Engineer: The target is an HTH-type transcriptional regulator from Gammaproteobacteria, a repressor of NAD biosynthesis genes: MHYFDPPNIEKSILRKAGINETVLVPIKPFKGALPQNCLNNVKAYIDSFGGEVQLGWIFSIMGNIALKLTAHAVVKTNEQKFLCVTPNPYRKDKVRFSPDNGVNALIVNNFLPQKLVPLITNKMLDNYLALEREMNDLRLANSGLVSQKQVLDIQLKAQVLYPSILQLAKENTSQKDYCFCGSNKKRAKCCK

The starting design is a 63-residue minibinder: DKEKEELIELYAKLKELQLKQAKTEEQKKIIGKKFKEAVELVKEEGKPAPIDEIEYLISPEAN

In silico complex, binder last:
């Protein structure tokens, strides 16, 4: 079960994260643009074609029980339009984006933060998300150069909780919902 | 060395948990491949895996 970006995220879910407005931004990577490298991709685009950096948030959901906000960078073109120049693995042509240049103050050593929001009230989920936040904090604090032992310890703890988290996801995913596994297929046509 | 052996043991513990939690033979195959690759990097090069690569090892159901 992994985080995925469904075609639509309900407005009420986004409001739980303080997000009132989003826009669909075209994805058009250039040759040499790298996945998971949005800030550098945007800077390279601007050096060649002009525009400015626009920071903000992109969204993903785990099992219909947690919302993740991932800090992201897009190009604001000279025509005042947003353009995402970072490849995605699912060959999507657009990404849902909430502009927020306040993200600039949250960048640590060229690493972009994440925010994790529970969509249900559950202590096991709270404990699981706390482990994910601990992992993200290690990444930010050490510029991605963290002890493998520290990371594996967190992953072991998270893996112990995982069967309960998967069960919570199943309980919160109907047959008509996008599957809890993250396939972007309806549950009835995926894990059933 | 001693550090390499500790890392390999931690990978083995995580692999065991993921295999116990796997539902299908295809999931087990994916888990086996992920951990084989991770352990080979530690043994052959002595290099730590990048944090992003390690992070992806906790989700065995992506088939």
């Amino acid at each position: 079960m992994h985080y995925f970006d469904p075609p639509n995220i309900e407005k009420s879910i986004l409001r739980k994260a303080g997000i009132n407005e989003t826009v669909l931004v075209p994805i058009k990577p250039f040759k040499g643009a790298l996945p998971q490298n949005c800030l550098n991709n945007v800077k390279a685009y601007i050096d060649s074609f002009g525009g400015e950096v626009q920071l903000g948030w992109i969204f993903s959901i785990m099992g219909n029980i947690a919302l993740k906000l991932t800090a992201h960078a897009v190009v604001k073109t000279n025509e005042q339009k947003f353009l995402c120049v970072t490849p995605n693995p699912y060959r999507k042509d657009k990404v849902r984006f909430s502009p927020d240049n306040g993200v600039n103050a949250l960048i640590v050593n060229n690493f972009l933060p994440q925010k994790l929001v529970p969509l249900i009230t559950n202590k096991m989920l709270d404990n699981y998300l706390a482990l994910e936040r601990e992992m993200n904090d290690l990444r930010l604090a050490n510029s991605g150069l963290v002890s493998q032992k520290q990371v594996l310890d967190i992953q072991l703890k998270a893996q112990v909780l995982y069967p309960s988290i998967l069960q919570l996801a199943k309980e919160n995913t109907s047959q008509k919902d996008y599957c809890f596994c993250g396939s972007n297929k309806k549950r009835a046509k995926c894990c059933k | 060395d001693k550090e390499k052996e500790e890392l390999i043991e931690l990978y083995a513990k995580l692999k065991e948990l993921q295999l116990k939690q796997a539902k299908t033979e295809e999931q087990k195959k994916i888990i086996g491949k992920k951990f084989k690759e991770a352990v080979e990097l530690v043994k052959e090069e002595g290099k730590p895996a990048p944090i992003d690569e390690i992070e992806y090892l906790i989700s065995p159901e992506a088939n």

Where do they meet?

Analyst: The binder's first helix lies along the target helix that includes Q148 to P163. Its third helix reaches target M135, R139, V146, V151 and Q155, and its tail meets target M1 and Y162. All structures and binding effects here come from computation, not measurement.

Engineer: Call the best design so far the parent. Binder E6, in the first helix, forms a salt bridge with target K149. Characterise the predicted outcome of E6W.

Analyst: Greatly impaired binding, with no reliable pose. Tryptophan is bulky and uncharged, so it probably forfeits a useful attraction to the lysine.

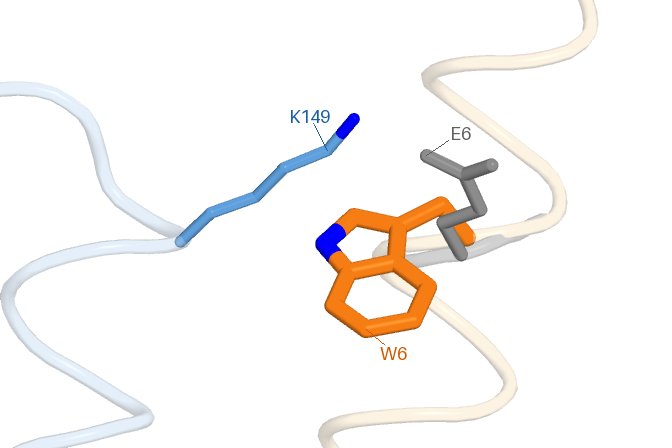
E6W near target K149, with the old side chain gray, the new one orange and target residues blue. Each close-up shows one of several predicted models, with close polar atoms joined by dashes; the text goes by what most predictions agree on, which may be fewer bonds.

Engineer: Binder I58, in the third helix, rests against target Q155. Does the I58L variant hold on as well as the parent?

Analyst: Yes, and it is predicted to hold better. L58 touches target L152 as well as Q155, perhaps because leucine branches farther from the backbone. Elsewhere, binder Y11 and I51 gain hydrogen bonds to target Q148 and G144, while binder I54 leaves Q155. This becomes the parent.

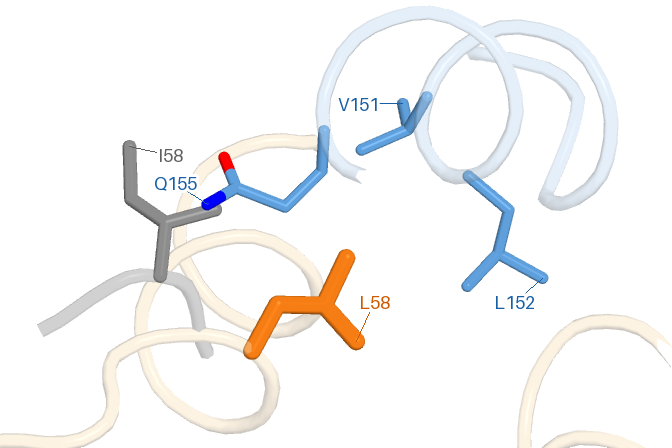
I58L with target V151, L152 and Q155.

Engineer: Binder K13, in the first helix, only grazes target L156. Does K13E leave the target bound more firmly?

Analyst: Yes, more firmly in the model. E13 settles against L156, presumably through its methylene groups. It forms no salt bridge, so any role for the charge reversal is unclear. The replacement carries forward.

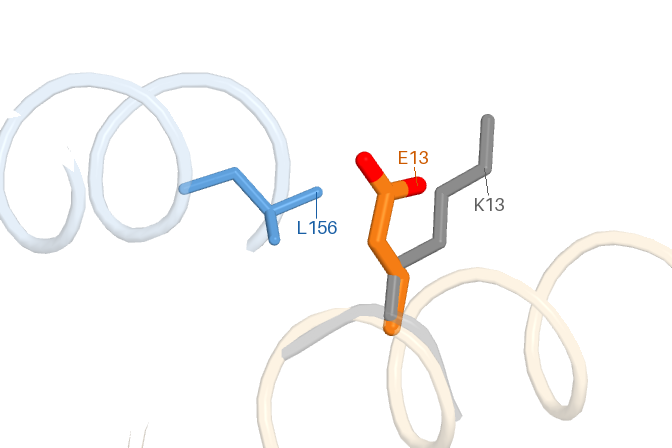
K13E with target L156.

Engineer: Binder Q18, in the same helix, lies against target Q159 and hydrogen-bonds to it. Is Q18D worse at binding than the parent?

Analyst: Yes, it is predicted to be far worse. D18 keeps a hydrogen bond but loses the packing. Aspartate is probably too short to do both, and it is less suited to a helix.

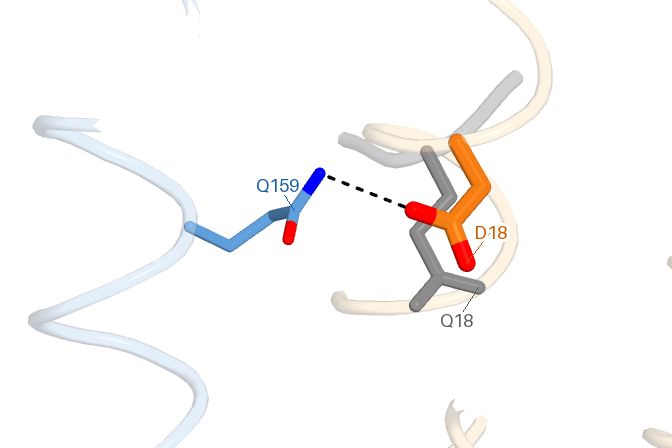
Q18D with target Q159.

Engineer: In the current parent, binder E6 touches target K149 without a salt bridge. In the model, does E6Q tighten or loosen the complex?

Analyst: It loosens it greatly, leaving no dependable pose. Glutamine has nearly glutamate's shape, so the lost negative charge is the likely cause, as with tryptophan.

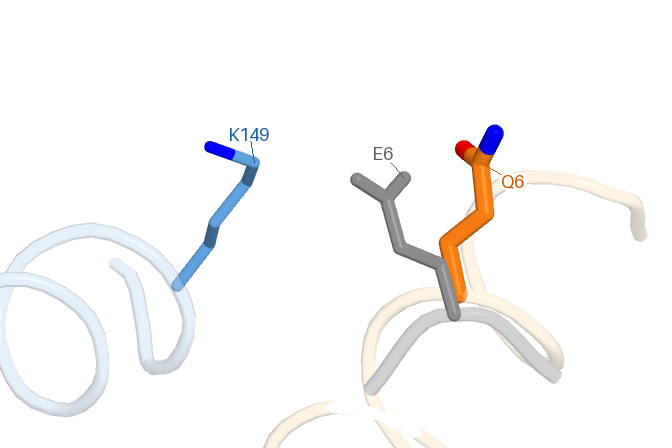
E6Q near target K149.

Engineer: Binder E61, in the tail, hydrogen-bonds to target H2 and the backbone of M1. Would E61T hurt how the binder sticks?

Analyst: Yes, it's predicted to hurt badly. The binder shifts, and T61 instead touches target L112 and hydrogen-bonds to the backbone of Q36. Threonine probably lacks the reach and charge to hold the target's N-terminus.

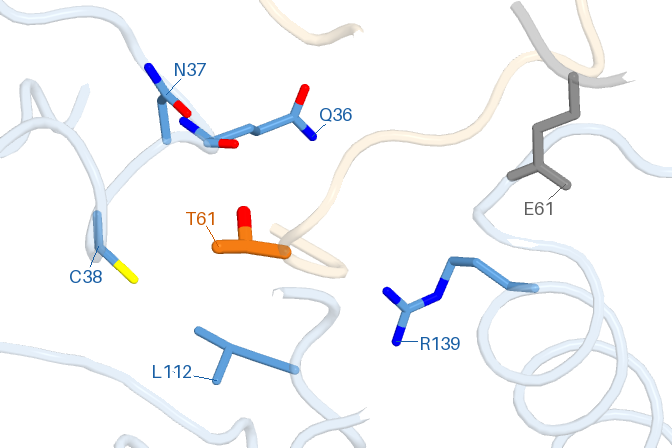
E61T with target Q36, N37, C38, L112 and R139.

Engineer: Binder V42, in the second helix, just brushes target Q148. What is the predicted outcome of V42I?

Analyst: Impaired binding. I42 still only brushes Q148, so the extra carbon adds little there. The contacts don't explain the decline.

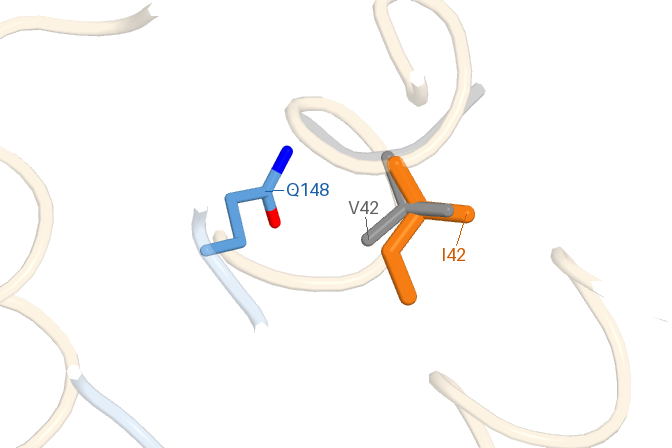
V42I with target Q148.

Engineer: Back to binder E61 and its bonds to target M1 and H2. Does the E61F variant hold on as well as the parent?

Analyst: No, it is expected to hold less well. F61 loses those hydrogen bonds and hardly reaches M1. Together with threonine, this suggests the position needs a long, polar side chain.

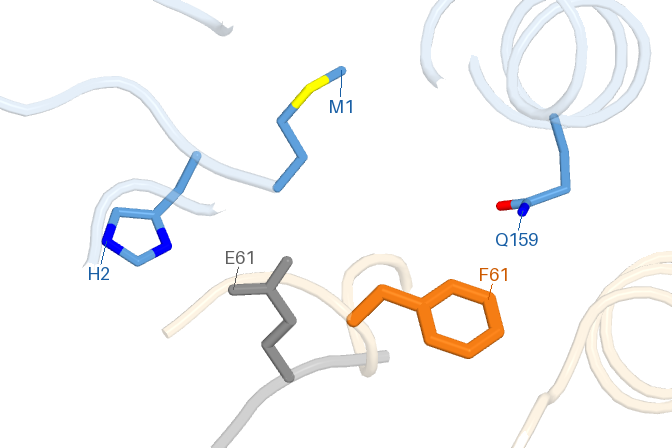
E61F with target M1, H2 and Q159.

Engineer: Binder L17, in the first helix, leans on target Q159. Does L17Q give a firmer complex?

Analyst: No, the predicted complex is much less firm, and its pose is uncertain. Although its partner is polar, leucine likely supplies nonpolar cover that glutamine cannot.

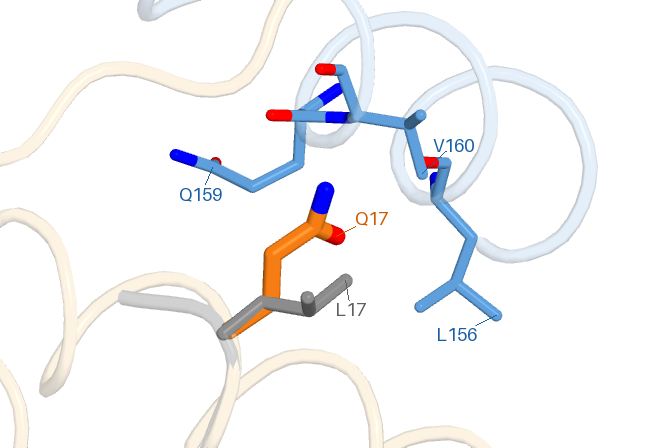
L17Q near target L156, Q159 and V160.

Engineer: Binder Q18 has both packing and a hydrogen bond with target Q159. Is Q18R worse than the parent?

Analyst: Yes, the prediction is worse, though less so than for aspartate. R18 keeps both kinds of contact, so these don't account for the loss. A neutral side chain of medium length may simply fit best.

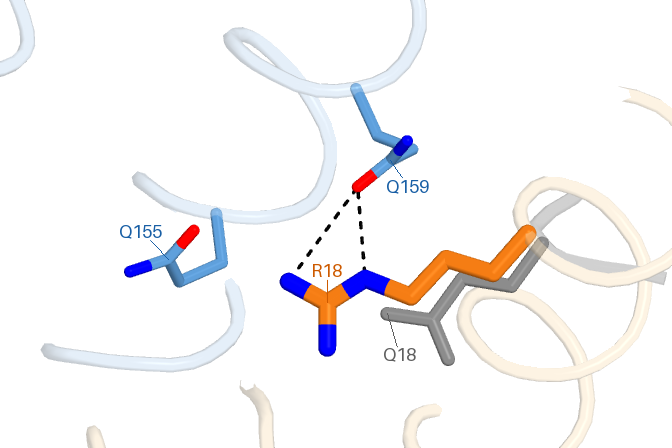
Q18R with target Q155 and Q159.

Engineer: Binder P48, in a short strand, sits against target L145. Does P48Y tighten or loosen the modelled complex?

Analyst: It tightens it. Y48 lies against target V146 and S147, and the backbones of binder G46 and K47 gain hydrogen bonds to target Q148. Binder I51 loses its contacts with target M135 and G144. The broad ring and a backbone freed from proline may fit the target's strand better. This is the new parent.

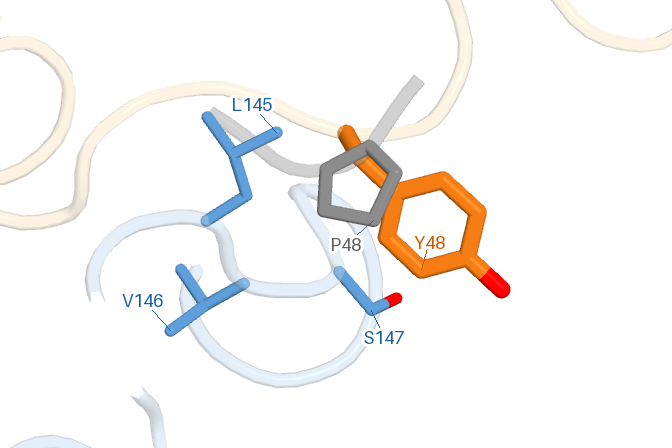
P48Y with target L145, V146 and S147.

Engineer: With binder Y48 now against target V146 and S147, would Y48D hurt binding?

Analyst: Yes, severely, by prediction. The pose moves, leaving D48 only faintly touching target H2, S183 and K185. A short, charged side chain probably cannot replace the ring's packing.

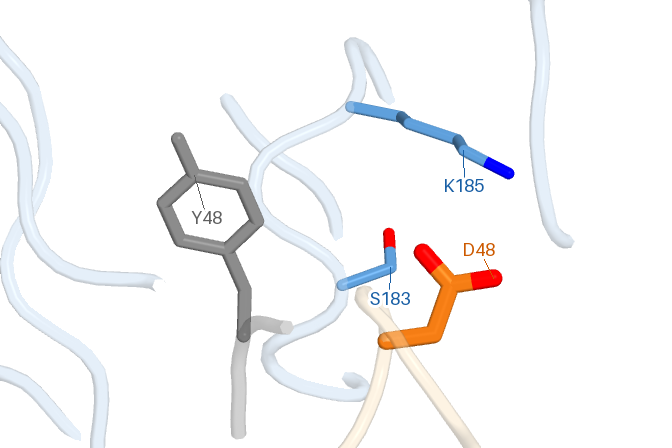
Y48D with target S183 and K185.

Engineer: Binder E55, in the third helix, forms a salt bridge with target R139. Characterise the predicted effect of E55Q.

Analyst: Essentially unchanged binding. Q55 hydrogen-bonds to R139, which seems an adequate substitute. The parent keeps E55.

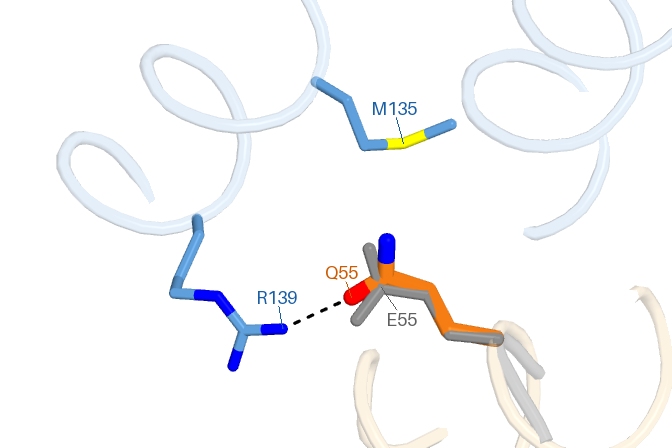
E55Q with target M135 and R139.

Engineer: Binder L14, in the first helix, nestles among target Q155, L156 and Q159. Does the L14E variant hold on as well?

Analyst: No, it is predicted to hold far less well, and no trustworthy pose emerges. Burying a charge beside L156 would likely cost glutamate its favorable contact with water.

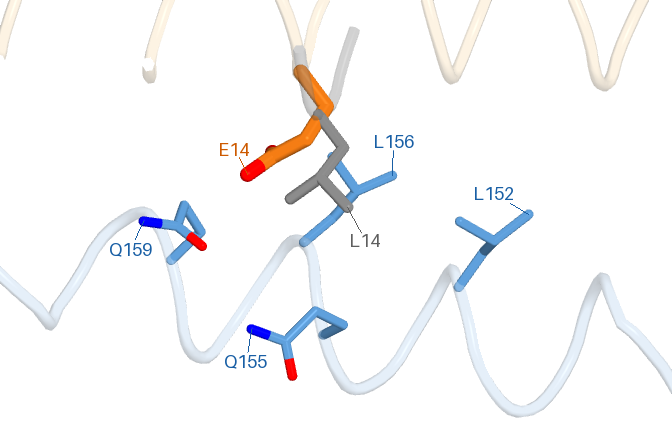
L14E near target L152, Q155, L156 and Q159.

Engineer: Binder Y48 still covers target V146 and S147. Does Y48G leave the target more firmly bound?

Analyst: No, much less firmly in the model. G48 scarcely touches target V146 and Q148, and binder I51 loses target L138. Glycine lacks a side chain and adds flexibility, so merely removing proline seems insufficient to explain tyrosine's advantage.

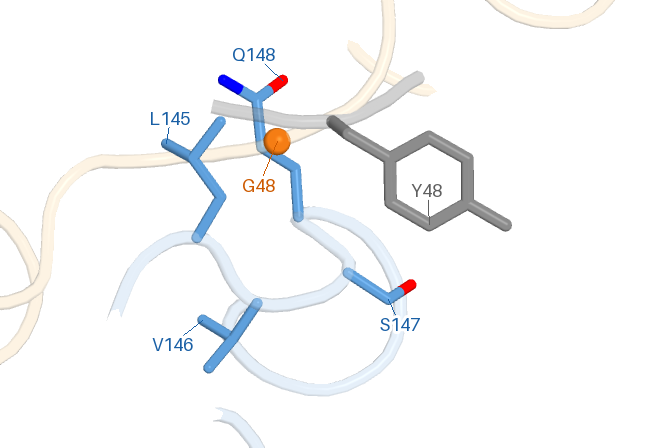
Y48G with target L145, V146, S147 and Q148.

Engineer: Which design is best overall?

Analyst: K13E/P48Y/I58L, which has a confidently modelled interface and is predicted to bind far better than the start: DKEKEELIELYAELKELQLKQAKTEEQKKIIGKKFKEAVELVKEEGKYAPIDEIEYLLSPEAN

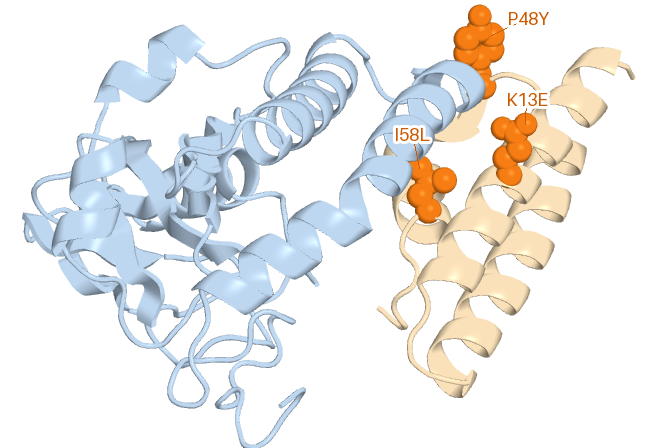
The final complex, with the target pale blue, the binder pale orange and the side chains that differ from the start as orange spheres.

Engineer: What does this target want from a binder?

Analyst: The predictions favor nonpolar side chains along its helix, with binder L14, L17 and L58 covering the stretch from target L152 to Q159. They also favor a large ring at binder 48 against target V146 and S147, with nearby backbone hydrogen bonds to target V146 and Q148.

Around that packing, they favor binder Q18 against target Q159, E13 beside target L156, E6 on the evidence of both its replacements, and E61 at the target's N-terminus. Binder 55 can meet target R139 with either glutamate or glutamine.

They argue against a charge at binder 14 or 18, a polar group at 17, a small residue at 48, extra bulk at 42, and losing the acid at 6 or 61.